Designing a nanobody against a Fusobacterium acylphosphatase

The binder, a nanobody, covers an aromatic-rich helix face and neighbouring loops on an acylphosphatase from Fusobacterium. Every structure and outcome here is a computer prediction, with nothing measured experimentally.

The target sequence is: MTTFHYIISGKVQGVGYRFYVGFRLEKLGVKGLVRNLENGDVELFMQGDEEQVFIGEKYIKMGTPWSKVQNIEKEMVEMKEFSKFNIEY

The starting nanobody is: QVQLQESGGGLVQPGGSLRLSCAASGFPASTYAIGWFRQAPGKEREFVAASVAFLGITNYADSVKGRFTISTDNAKNTVYLQMNSLNSGDTAVYYCAAGVPDSYLGSDESQYEYWGQGTQVTVSS

The two are predicted to dock like this:
């Protein structure tokens, strides 16, 4: 089980991103969190197997009908296990 | 141009059923948060139910749980509110509303940018 850290940039706050992407990731069964950053980006941590990460990354890139994802920074990180997927508001 | 139109209201006896329709145009209803609200005479408008069909999420006010059900027909771009076991407390003008789902899917009217004109439901013996 691997942890990835993402910084998502563009029109990604105030456009349903955390709600939409977060619920889809939670339903997928991955662990981690998603939250807004003060600079306007979205921060996301995802823990899952290779198939879950592959599918979850499609949700991250797709965003919502109201968002515009312009850039995604991805990094593999060592972190403690999350117990569930958390959507921070 | 985004528009919502309710239909299906009317007069029904206690214990009866009605199905309300919320026809959407100008946007795909399945991707928005679609909420149902109602306003009885002399009362403030109150939350009834909400859904995001694309995500398979619903939320119901406690007073209607088990009696009311939201469903969506994507081909007709229409959201339904099936109302069963109606009682006099359900008499109201019912409104459908649409908004971007960005937080808790629920009762906050400010979450919904677009509103229909309302349809009257009257439950009388």

Numbering runs sequentially along each chain rather than by an antibody scheme. Mutations are always in the binder, and each round modifies the current lead, initially the starting nanobody.

Round 1 changes threonine 31 to asparagine, and the variant is predicted to associate less readily than the current lead. In CDR1, Thr31 rests against target Pro65 and hydrogen-bonds through its backbone to target Tyr20. Asparagine keeps that backbone, suggesting that side-chain shape matters, but the variant cannot be placed reliably.

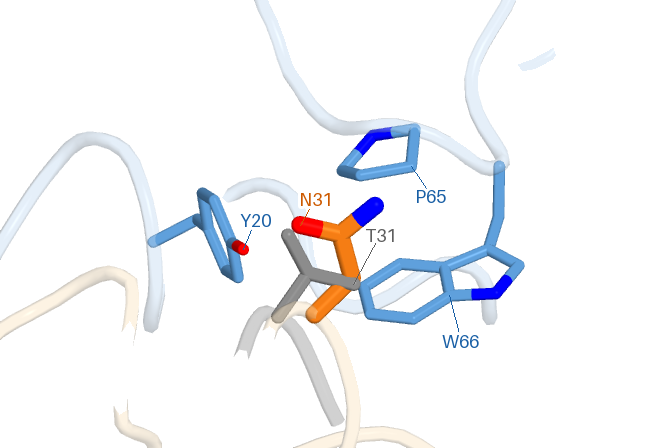
Threonine 31 to asparagine near Tyr20, Pro65 and Trp66, with the old side chain gray, the new one orange and target residues blue. In every panel, a dashed line is a polar contact in that particular model; the description keeps to bonds found in a majority of the models.

In round 2, for phenylalanine 54 to tryptophan with leucine 55 to valine, predicted binding is lower. In CDR2, Phe54 touches target Tyr20, while Leu55 meets target Phe19, Tyr20 and Arg24. Enlarging one and shortening the other may spoil the fit, though the new arrangement is uncertain.

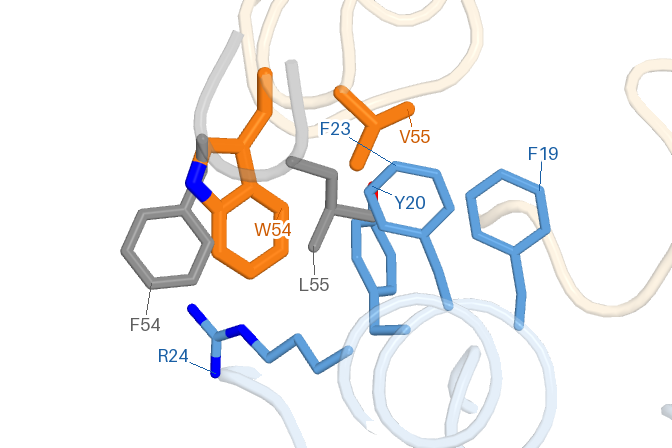
Phenylalanine 54 to tryptophan and leucine 55 to valine, with target Phe19, Tyr20, Phe23 and Arg24.

In round 3, leucine 105 to alanine sharply reduces predicted binding, leaving no dependable pose. This CDR3 leucine only grazes target Phe19, so its contacts do not explain the loss. It may support the loop's shape.

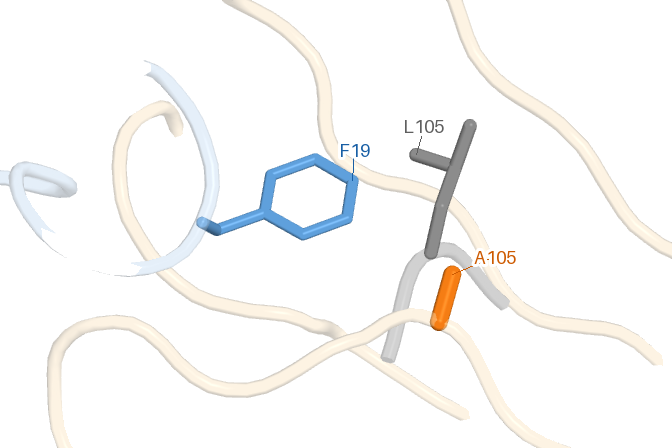
Leucine 105 to alanine beside target Phe19.

With round 4's threonine 31 to aspartate and leucine 105 to alanine in place, the binder is expected to bind far worse. Aspartate brings charge beside target Pro65, but the pose is unresolved, and Ala105 alone could account for the drop.

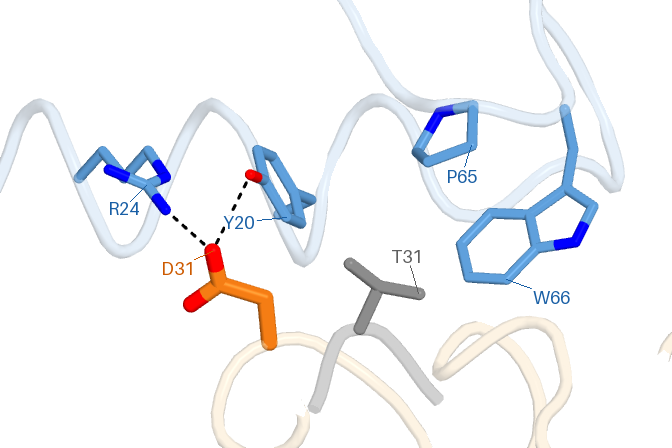
Threonine 31 to aspartate near target Tyr20, Pro65 and Trp66.

Round 5 pairs valine 100 to serine with aspartate 102 to glutamine, and greatly underperforms the current lead in the prediction. In CDR3, Val100 lies against target Val15 and Trp66, while Asp102 brushes target Arg18 and Phe19. Losing either hydrophobic surface or charge could matter, and no reliable pose emerges.

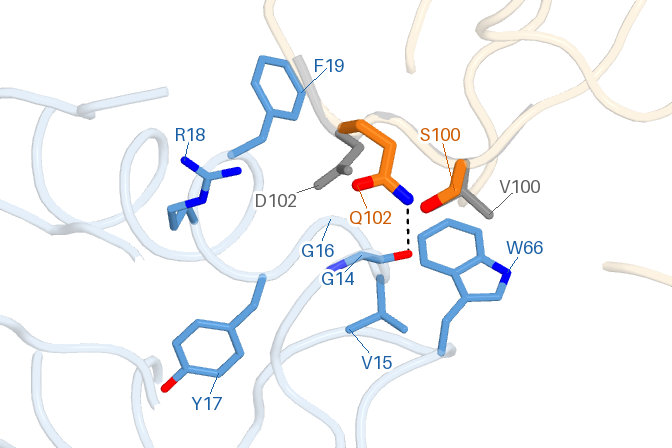
Valine 100 to serine and aspartate 102 to glutamine, with target Val15, Arg18, Phe19 and Trp66.

Following round 6's proline 28 to threonine and valine 100 to isoleucine, the complex shows improved predicted binding. Neither residue at CDR1 position 28 makes lasting target contact, and Ile100 meets target Val15 and Trp66 as valine did. Its extra carbon may pack more snugly, but neither mutation is tested alone. Both enter the current lead.

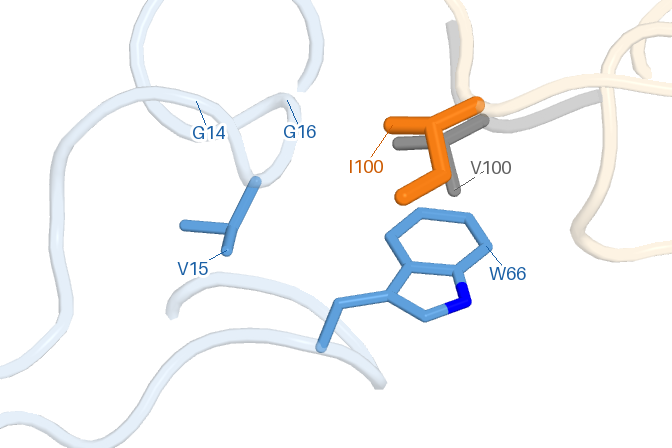
Valine 100 to isoleucine beside target Val15 and Trp66.

Round 7 changes tyrosine 32 to isoleucine and serine 103 to glycine, and the variant is predicted to associate far less readily. Tyr32 in CDR1 packs against and hydrogen-bonds to target Trp66, and Ser103 in CDR3 touches target Tyr89. Isoleucine lacks the ring and hydroxyl, while glycine may loosen the loop. The variant finds no convincing placement.

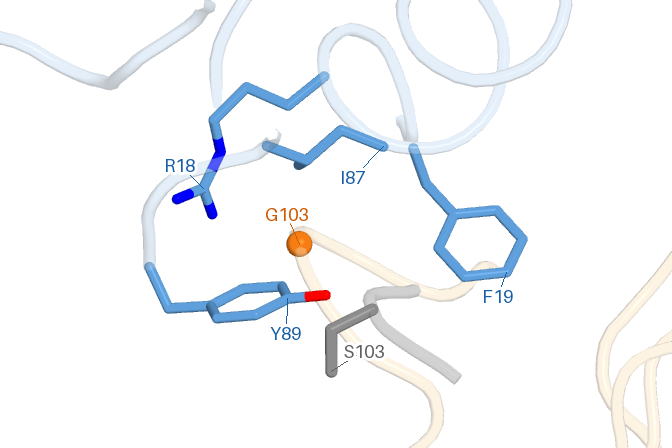
Serine 103 to glycine near target Phe19 and Tyr89.

In round 8, for leucine 55 to phenylalanine with isoleucine 57 to valine, predicted binding is about steady. Phe55 keeps leucine's contacts in the current lead, with target Phe19, Tyr20, Phe23 and Arg24. In CDR2, Val57 retains target Phe23 but loses Phe19, and binder Val52 leaves Tyr20. New hydrogen bonds from binder Asp102 to the backbone of target Val15 and Gly16 may compensate. The pair is not kept.

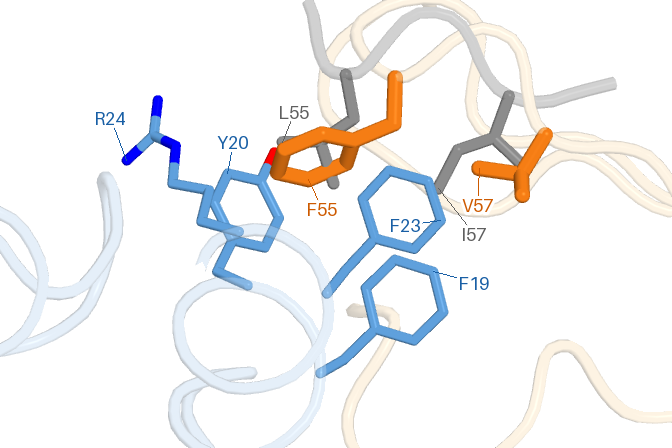
Leucine 55 to phenylalanine and isoleucine 57 to valine, with target Phe19, Tyr20, Phe23 and Arg24.

In round 9, glycine 106 to phenylalanine greatly boosts predicted binding. Glycine makes no persistent target contact from this CDR3 position, whereas the new ring packs against target Phe19. Binder Tyr104 also gains target Phe19 and Phe23, and Asp102 forms a backbone hydrogen bond with target Tyr89, although Val52 loses Tyr20. The ring probably both buries aromatic surface and settles the loop. Phe106 joins the current lead.

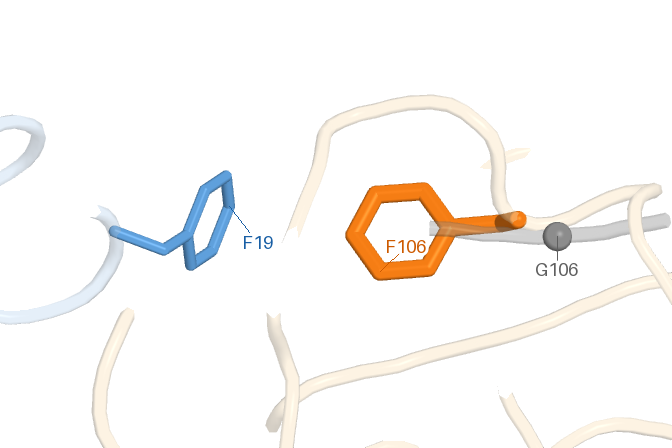
Glycine 106 to phenylalanine beside target Phe19.

With round 10's isoleucine 100 to arginine and tyrosine 104 to tryptophan in place, the binder is expected to bind much worse. Arg100 still touches target Trp66, but brings charge to a hydrophobic contact. Trp104 keeps target Phe19 and Phe23 but loses tyrosine's hydrogen bond to target Glu26. Either could be responsible.

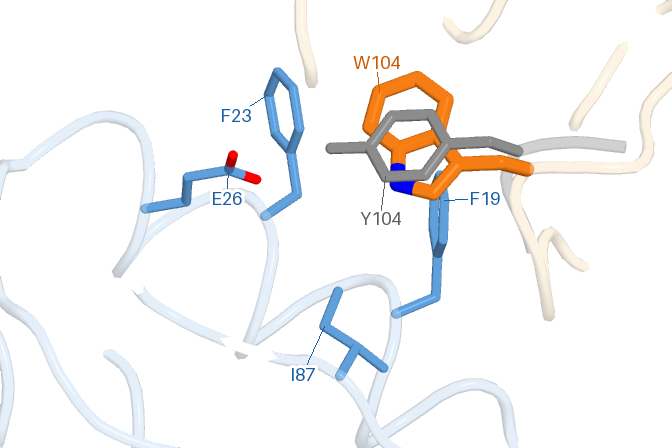
Tyrosine 104 to tryptophan with target Phe19, Phe23 and Glu26.

Round 11 combines tyrosine 32 to glutamate with leucine 55 to aspartate, and falls far behind the current lead in the prediction. The binder adopts a different pose, with Glu32 losing hold of target Trp66. Asp55 touches target Tyr20 and Pro65 and forms a salt bridge with Arg24, but gives up Phe19 and Phe23. The charge pair apparently cannot repay the lost packing.

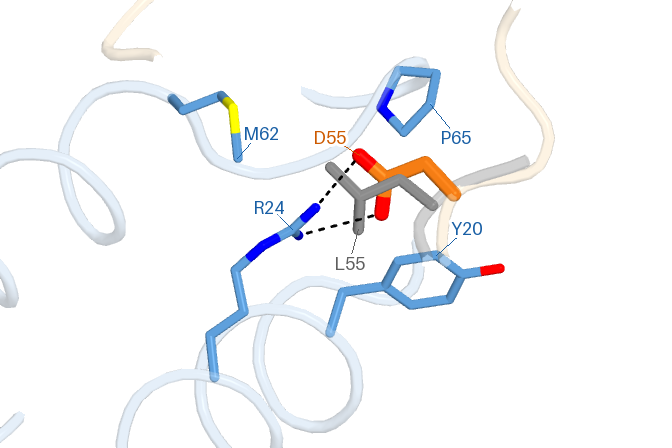
Leucine 55 to aspartate near target Tyr20, Arg24 and Pro65, with the old binder laid onto the new pose.

Following round 12's tyrosine 104 to valine, the complex shows impaired predicted binding. Valine keeps target Phe19 but loses Phe23 and the Glu26 hydrogen bond, suggesting that tyrosine's reach and hydroxyl are useful. Binder Asp102 also trades its hydrogen bond to target Tyr89 for one to Gly16.

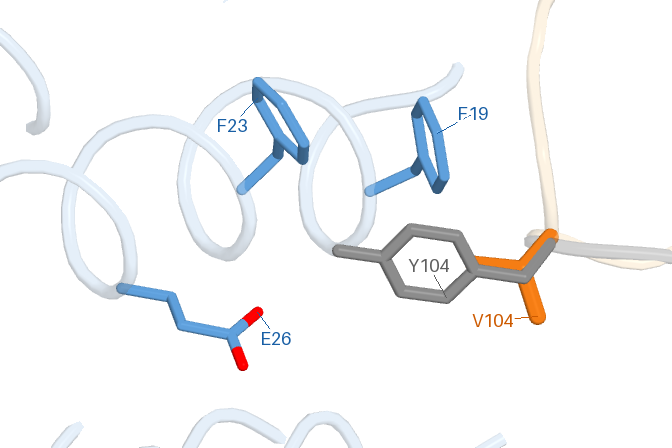
Tyrosine 104 to valine with target Phe19, Phe23 and Glu26.

Round 13 changes leucine 55 to methionine, and the variant is predicted to associate much less readily. Methionine retains target Phe19, Tyr20 and Phe23, losing only Arg24. That hardly explains so large a drop, though a flexible chain may cost more to hold in place.

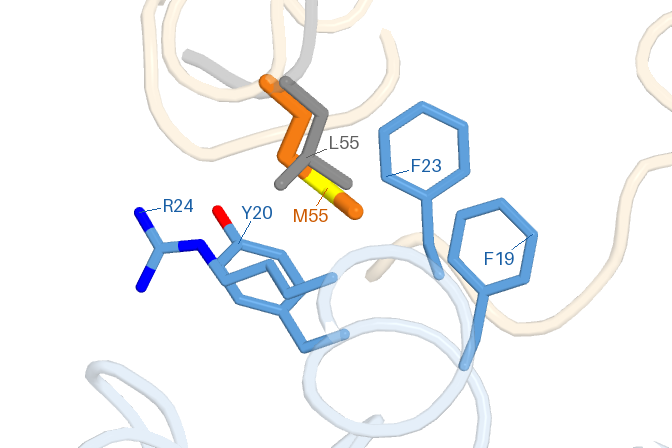
Leucine 55 to methionine with target Phe19, Tyr20, Phe23 and Arg24.

In round 14, for leucine 55 to valine, predicted binding is far lower. The shorter side chain keeps target Tyr20 and Phe23 but misses Phe19 and Arg24. The disturbance appears to spread: binder Thr31 leaves target Pro65, Tyr32 loses its hydrogen bond to Trp66, and Pro101 comes off that same ring. Binder Val52 gains target Phe19 and Asp102 forms a salt bridge with target Arg18, evidently without making up the difference.

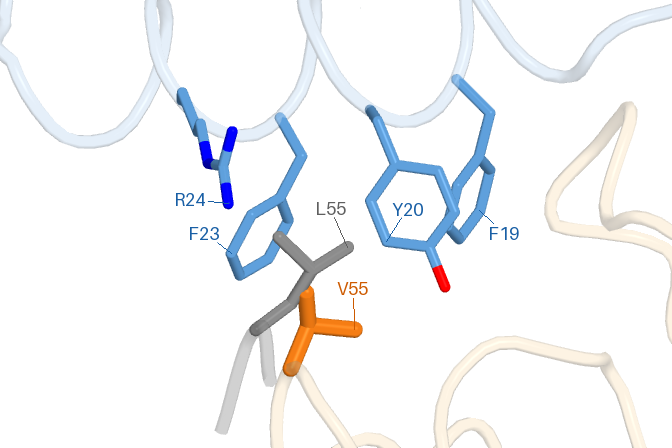
Leucine 55 to valine with target Phe19, Tyr20, Phe23 and Arg24.

In round 15, phenylalanine 54 to leucine leaves predicted binding essentially unaltered. Packing against target Tyr20 dwindles to light contact with Tyr20 and Arg24, while binder Asp102 gains a salt bridge to target Arg18. Either the ring contributes little or the bridge offsets its loss. The current lead keeps Phe54.

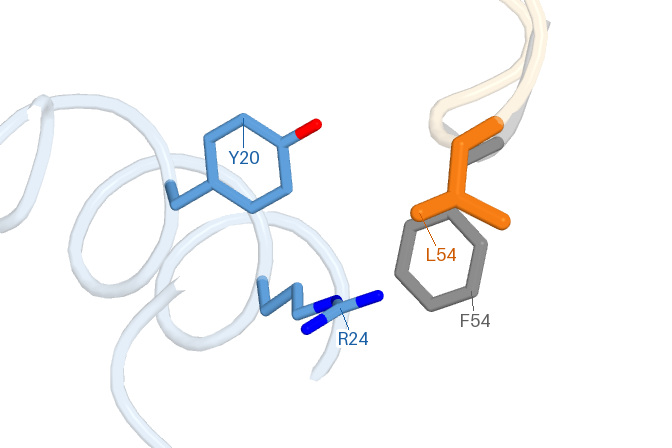
Phenylalanine 54 to leucine near target Tyr20 and Arg24.

With round 16's leucine 55 to tyrosine in place, the binder is expected to bind far worse, and its position becomes uncertain. Phenylalanine is tolerated here alongside Val57 in an earlier background, so bulk alone may not be the problem. The hydroxyl may be hard to accommodate among the target's rings.

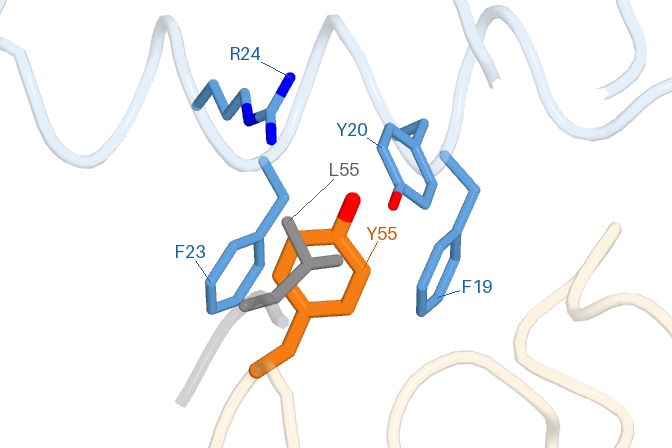
Leucine 55 to tyrosine with target Phe19, Tyr20, Phe23 and Arg24.

Round 17 pairs isoleucine 57 to arginine with serine 103 to alanine, and greatly underperforms the current lead in the prediction. Arginine replaces a hydrophobic partner of target Phe19 and Phe23 with a charged one, while alanine removes a hydroxyl beside target Tyr89. No trustworthy pose results, and their effects cannot be separated.

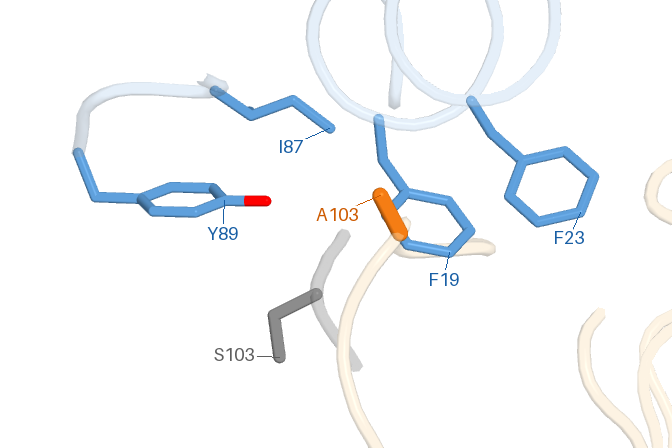
Serine 103 to alanine near target Phe19 and Tyr89, with the variant laid onto the earlier design's pose.

The best design overall carries proline 28 to threonine, valine 100 to isoleucine and glycine 106 to phenylalanine. It is predicted to bind far better than the start, with moderate confidence in the modelled interface.

Its sequence is: QVQLQESGGGLVQPGGSLRLSCAASGFTASTYAIGWFRQAPGKEREFVAASVAFLGITNYADSVKGRFTISTDNAKNTVYLQMNSLNSGDTAVYYCAAGIPDSYLFSDESQYEYWGQGTQVTVSS

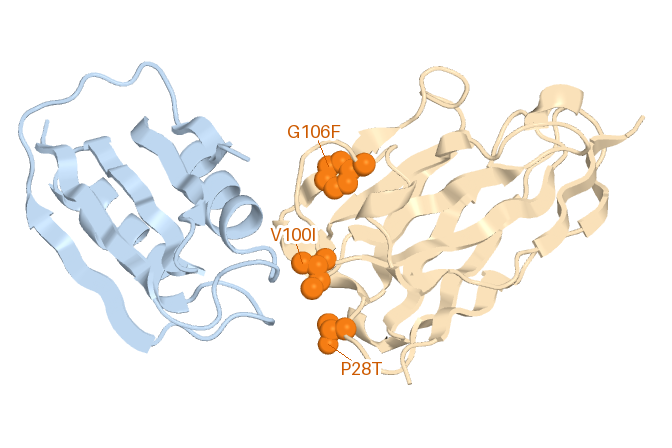
The whole final complex, with the target pale blue, the binder pale orange and side chains that differ from the start as orange spheres.

The predictions favor well-fitted hydrophobic cover over target Phe19, Tyr20 and Phe23, supplied by binder Leu55, Ile57, Pro101, Tyr104 and Phe106. The clearest gain comes from an aromatic ring at position 106. Position 55 suits leucine, or possibly phenylalanine, and position 104 suits a tyrosine that also reaches target Glu26, whereas position 54 accepts phenylalanine or leucine. Around target Pro65 and Trp66, the favored arrangement is Thr31, a hydrogen-bonding Tyr32 and a branched hydrophobic residue at 100, with Asp102 and Ser103 meeting target Tyr89.

The predictions argue against valine, methionine or tyrosine at 55, asparagine at 31, and trimming Tyr104 or Leu105, even though Leu105 scarcely touches the target. Adding charge at the hydrophobic contacts also looks unfavorable, although that evidence comes only from paired mutations.